Scientist: The target is an antibiotic biosynthesis monooxygenase from Gammaproteobacteria: MSYQLIVQFKVKDGKADQFVEIMQNAKSRIAEAPGCQGVEVLLSADNPNKVVLSEVWETTELHDQYAAKMRESGSMDQMATFLDGMPESEIFEIK

The starting nanobody, numbered sequentially along its chain: DVQLQASGGGSVQAGGSLRLSCVASQNIVSFISMGWYRQVPGSQRERVALIWYGVPWYAGSVEGRFTISRDNAKNSIYLQMNNLKPEDSAVYYCRALYHRTYWGQGTQVTVSS

This is the structural model for those sequences.
Amino acid sequence: MSYQLIVQFKVKDGKADQFVEIMQNAKSRIAEAPGCQGVEVLLSADNPNKVVLSEVWETTELHDQYAAKMRESGSMDQMATFLDGMPESEIFEIK
Amino acid sequence: DVQLQASGGGSVQAGGSLRLSCVASQNIVSFISMGWYRQVPGSQRERVALIWYGVPWYAGSVEGRFTISRDNAKNSIYLQMNNLKPEDSAVYYCRALYHRTYWGQGTQVTVSS
Repeated sequence: MSYQLIVQFKVKDGKADQFVEIMQNAKSRIAEAPGCQGVEVLLSADNPNKVVLSEVWETTELHDQYAAKMRESGSMDQMATFLDGMPESEIFEIK
Repeated sequence: DVQLQASGGGSVQAGGSLRLSCVASQNIVSFISMGWYRQVPGSQRERVALIWYGVPWYAGSVEGRFTISRDNAKNSIYLQMNNLKPEDSAVYYCRALYHRTYWGQGTQVTVSS
């Protein structure tokens, strides 16, 4: 069953441009992962420090495989240095 | 479905320590996040600490006093709570985000002056 993961990031003041660039590189890699049906990087029109990553996955199993690789890569530690708080994540069923 | 079992709550004097545990009914390696929320009666649940894609995050009010950790072999996370204050008194809930949100039963933490 397809599902959508939404991640909201609060970026440190002055870091949004760099963070968006990092997210665009991540978007390219996510888009090539088996089972990814879509990925977008969104910047809030009203809050320059709010960035959203939207991922659509064909199955939960394929997303699980990608997520496991991401945890082992260590790339999340580097990304965290740009953030001003806990990321918020939520999963949605696509109807 | 994922079931989460929290434990380790109790009563302690201010300045004391407690360690909370949360055991999942399955392997937690693929969970997007897993962590702790707390709720005081009449308030909404607030985030305390979580591990998000393997990176620990803390609310500002607990940073430096609380430490979250994960043991994948035991399908568990832990919250070491040091230098406890009366304002830390709450029901603590374990939460996991996997294919959807899962909540554990609460465990009461009471910190006396």

Colleague: All structures and binding changes here are computed, not measured.

Scientist: Is the G54L/Y98H/R100W mutant predicted to bind more tightly than the starting design, our parent?

Colleague: No, far more weakly. In the parent, CDR3's Y98 hydrogen-bonds to target D64, while G54 and R100 only graze the target. The mutant has no reliable pose, and no single replacement can be blamed.

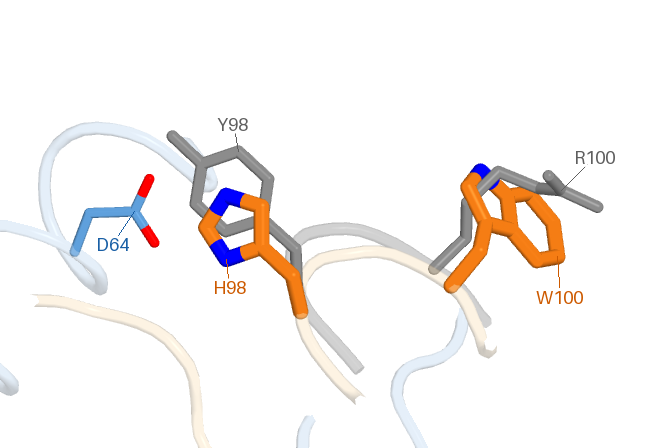
Y98H and R100W near target D64, with old side chains gray, new ones orange and target residues blue. In every panel, a dashed line is a polar contact in that particular model; the text follows the consensus of the predictions, so the two can differ.

Scientist: I only have budget for mutants expected to improve binding. Does Y53H qualify?

Colleague: It doesn't; predicted binding drops sharply. Y53, in CDR2, rests against target A67 and M76. With histidine the model cannot place this binder confidently, so the cause is unclear.

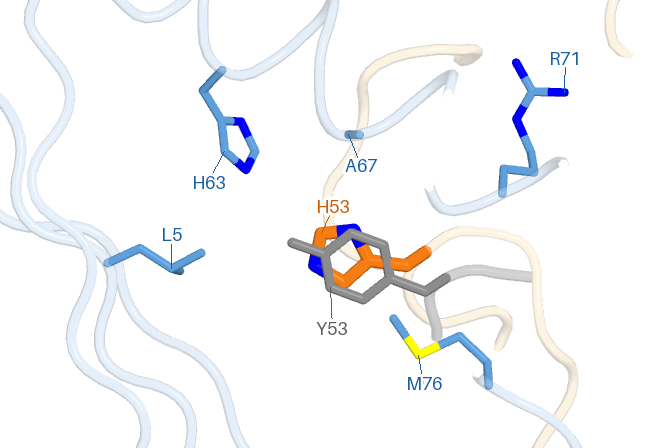
Y53H among target H63, A67, R71 and M76.

Scientist: Where does L50R land relative to the parent?

Colleague: Far below it in predicted binding, with no dependable pose. CDR2's L50 lies against target M86, and a charged arginine probably suits that greasy contact poorly.

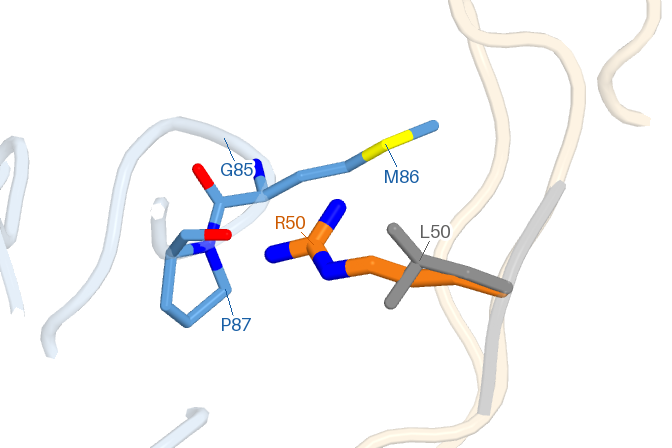
L50R, laid onto the parent's pose, beside target G85, M86 and P87.

Scientist: S30W: keep or toss?

Colleague: Toss; modelled binding is much worse. CDR1's S30 sits against target D64, its backbone hydrogen-bonded to target R71. No convincing complex emerges, perhaps because tryptophan is too bulky there.

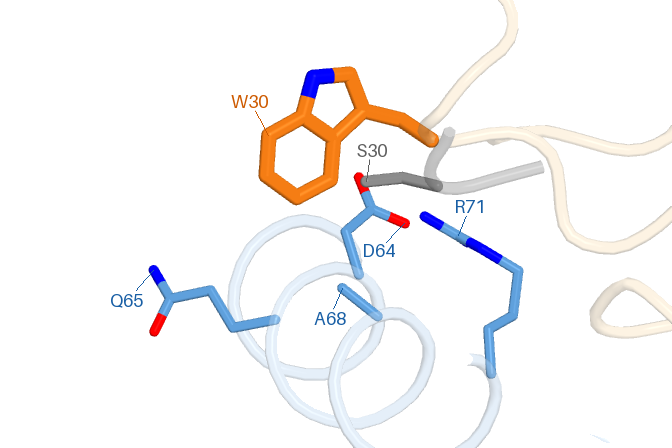
S30W near target D64, Q65, A68 and R71.

Scientist: Does Y53L push affinity up or down?

Colleague: Far down, by prediction, and the pose becomes uncertain. Leucine is hydrophobic, but may be a poor substitute for a flat ring with a polar group beside target A67 and M76.

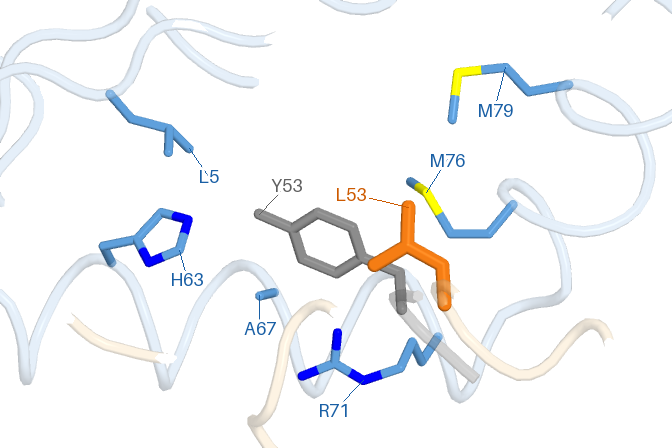
Y53L among target H63, A67, R71 and M76.

Scientist: Does F31R bind more tightly than the parent?

Colleague: No; predicted binding is much weaker, with no settled pose. CDR1's F31 holds target R71 through its backbone. Arginine might repel R71 or disturb the loop presenting that backbone.

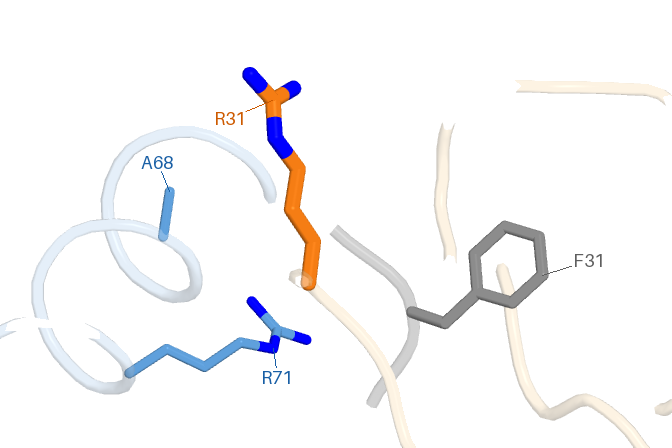
F31R, laid onto the parent's pose, near target A68 and R71.

Scientist: Does S30K/G54E/R95F earn a place in my budget?

Colleague: It doesn't; computed binding falls steeply. Binder S30 contacts target D64, while G54 and CDR3's R95 brush target R71 and S89, respectively. The new charges look complementary to D64 and R71, yet no trustworthy pose results, and the replacements' effects can't be separated.

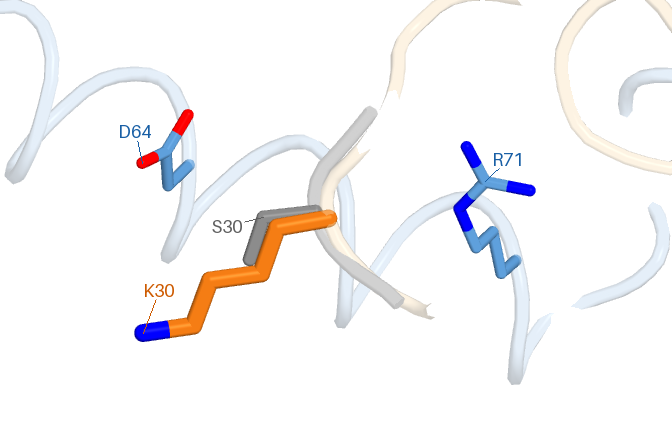
S30K beside target D64 and R71.

Scientist: Where does W57F/Y58W/H99N land?

Colleague: Far above the parent in predicted binding, so it becomes the new parent. In CDR2, F57 keeps tryptophan's contacts with target A80, L83, M86 and P87 but leaves G85, and position 58 still just skims M86. CDR3's N99 stays against target T60 without histidine's hydrogen bond to D64. Elsewhere, binder R95 gains a hydrogen bond to the target's S89 backbone, and Y53 meets target R71. The fit may be better overall, but no one replacement can take the credit.

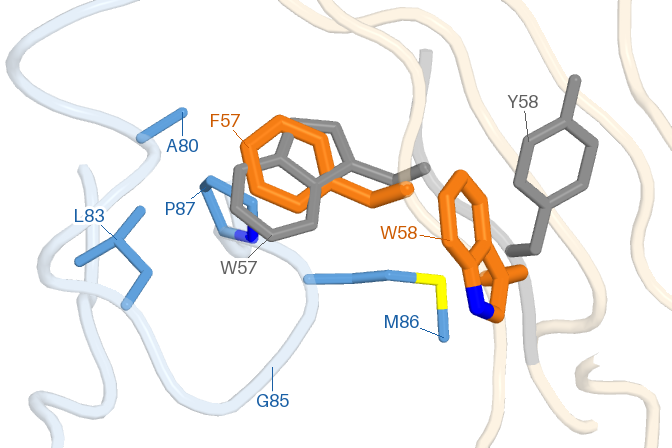
W57F and Y58W by target A80, L83, G85, M86 and P87.

Scientist: Keep or toss R100W on its own?

Colleague: Toss; predicted binding worsens. CDR3's R100 hardly reaches target I91, whereas tryptophan lies across I91, F92 and E93. But binder I32 loses its contact with I91, so the added surface may come at the expense of the existing fit.

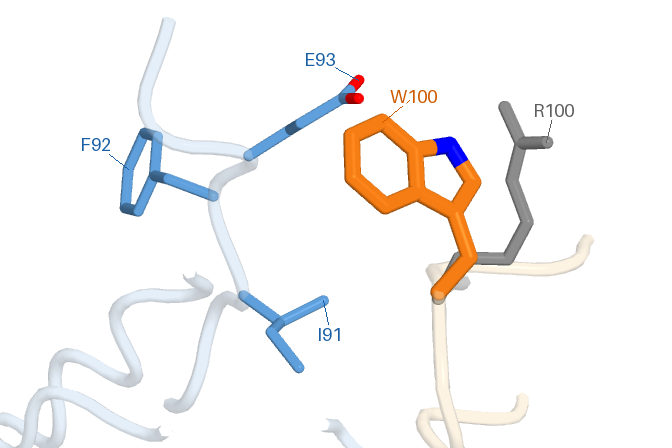
R100W beside target I91, F92 and E93.

Scientist: What's your opinion of S30Q/F57R/Y98K: affinity up or down?

Colleague: Sharply down in the model, with no credible pose. In this parent, S30 hydrogen-bonds to target D64, Y98 only grazes it, and F57 covers the hydrophobic patch around target L83 and M86. Putting a charge on that patch is a plausible culprit, though it isn't isolated.

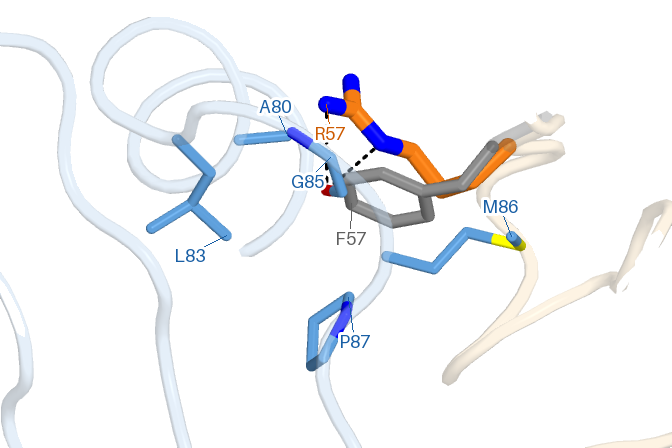
F57R by target A80, L83, G85, M86 and P87.

Scientist: Does S30A bind more tightly than the parent?

Colleague: Yes, it is predicted to, and it is carried forward. Alanine rests against target D64, giving up serine's hydrogen bond there and the backbone bond to target R71. Binder V29 also releases R71, while Y53 shifts from R71 to target H63 and Y98 settles against target T60. A small side chain may let the loops seat better, though the contacts don't clearly explain the gain.

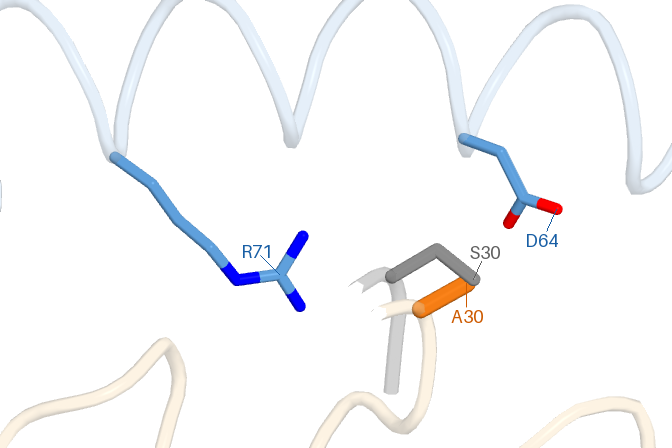
S30A beside target D64 and R71.

Scientist: On my budget, does Y98N qualify?

Colleague: It doesn't; predicted binding drops a long way, and the pose is unreliable. Binder Y98 now leans on target T60 and hydrogen-bonds to D64. Asparagine may be too short to do that job.

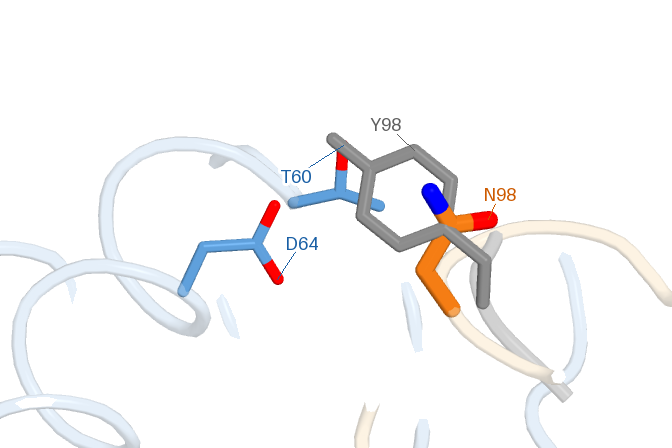
Y98N near target T60 and D64.

Scientist: Where does F31V/Y98R/N99H land?

Colleague: Below the parent, as modelled. Binder R98 trades tyrosine's contacts for a salt bridge to target D64, and H99 touches target T60 more fully than asparagine does. However, V31 lacks phenylalanine's backbone bond to target R71, and binder R95 loses its bond to target S89. Binder V29 regains R71, but the like-charged binder R70 also comes near it. The losses may outweigh the gains.

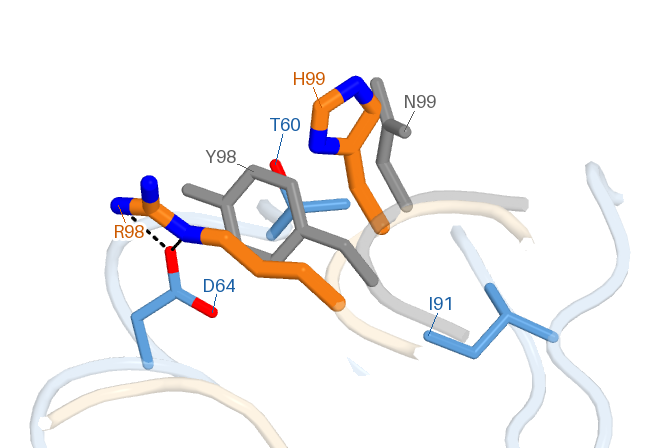
Y98R and N99H near target T60, D64 and I91.

Scientist: And Y53H on the current parent: keep or toss?

Colleague: Keep; predicted binding improves, making this the parent. Tyrosine contacts target H63, A67 and M76. Histidine retains M76 but turns to target R71, lying against it and forming a hydrogen bond, while binder V29 recovers its backbone bond to R71. The same replacement fares far worse in the starting design, so its value apparently depends on the changes accumulated since.

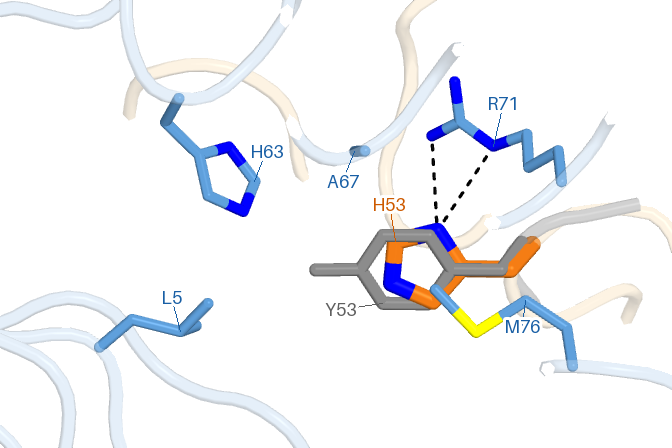
Y53H among target H63, A67, R71 and M76.

Scientist: Which way does I32K/F57Y/Y98W push affinity?

Colleague: Far down, the prediction says. In CDR1, I32 nestles against target L5 and H63; lysine abandons L5 and forms a salt bridge with target D64. Binder Y57 loses target A80, and W98 keeps the hydrogen bond to D64 but loses tyrosine's packing on T60 and D64. Binder F31 also lets go of target R71. The salt bridge seems poor compensation for that lost fit.

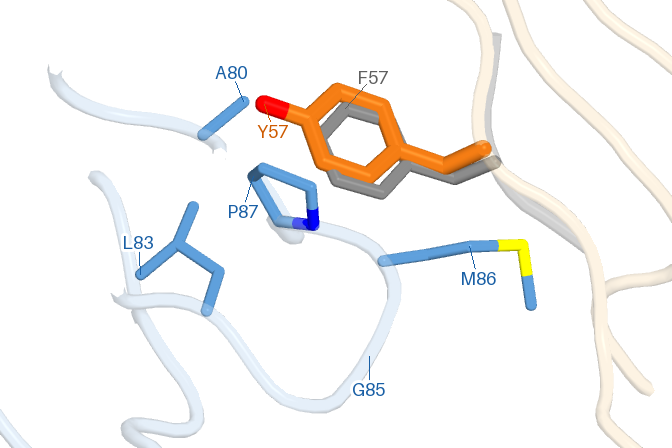
F57Y by target A80, L83, G85, M86 and P87.

Scientist: Does Y98R alone bind more tightly than the parent?

Colleague: No, predicted binding is essentially unchanged, so tyrosine stays. Arginine swaps the packing and hydrogen bond for a salt bridge to target D64, apparently an even trade. Binder I32 picks up target I91, while V29 loses target R71.

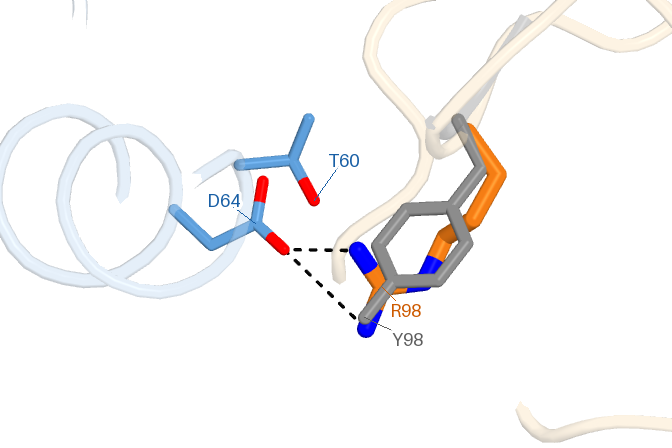
Y98R near target T60 and D64.

Scientist: Does T101V qualify for the budget?

Colleague: It doesn't; predicted binding is flat. Neither side chain at this CDR3 position steadily touches the target. Binder R95 loses its bond to target S89 and Y98 its contact with target T60, at no evident cost.

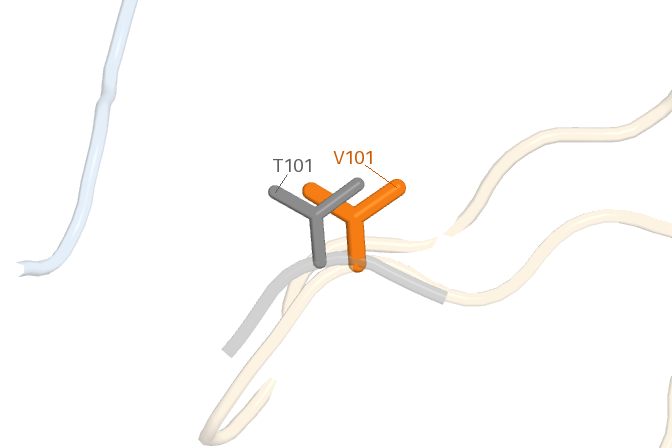
T101V, with no target residue close enough to draw.

Scientist: Which design is best overall?

Colleague: The one carrying S30A/Y53H/W57F/Y58W/H99N, with a confidently modelled interface and far better predicted binding than the start: DVQLQASGGGSVQAGGSLRLSCVASQNIVAFISMGWYRQVPGSQRERVALIWHGVPFWAGSVEGRFTISRDNAKNSIYLQMNNLKPEDSAVYYCRALYNRTYWGQGTQVTVSS

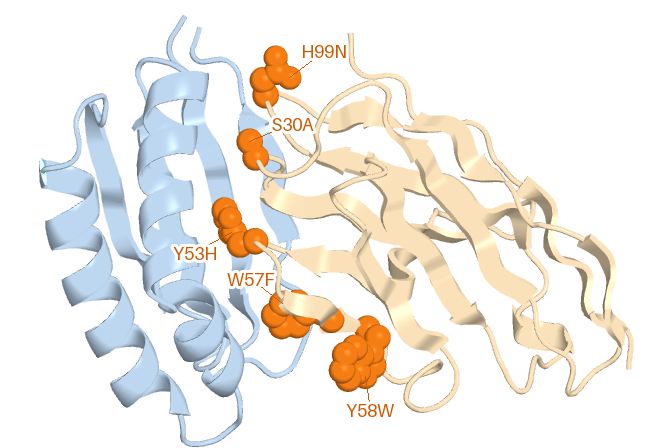
The final complex, with the target pale blue, the binder pale orange and side chains that differ from the start as orange spheres.

Scientist: What does this target want from a binder?

Colleague: The predictions favor a hydrophobic core with polar anchors beside it. Binder W52, never varied here, contacts target V7, F9, M76, M79 and P87 and hydrogen-bonds to S89. Around it, binder L50 and F57 cover target M86, V55 meets target M76, I32 meets target L5, and L97 meets target I91.

Target R71 takes hydrogen bonds from the binder's backbone at 29 and 31, and from histidine at 53, which helps only in the later background. Target D64 favors a long hydrogen-bonding side chain at binder 98, tyrosine or arginine, and a small one at 30, with alanine ahead of serine.

The predictions argue against arginine at binder 31 or 50, tryptophan at 30 or 100, leucine at 53 and asparagine at 98. Charges at 32 and 57 look unfavorable too, though they appear only in combinations. Extra contacts or salt bridges alone don't ensure better predicted binding.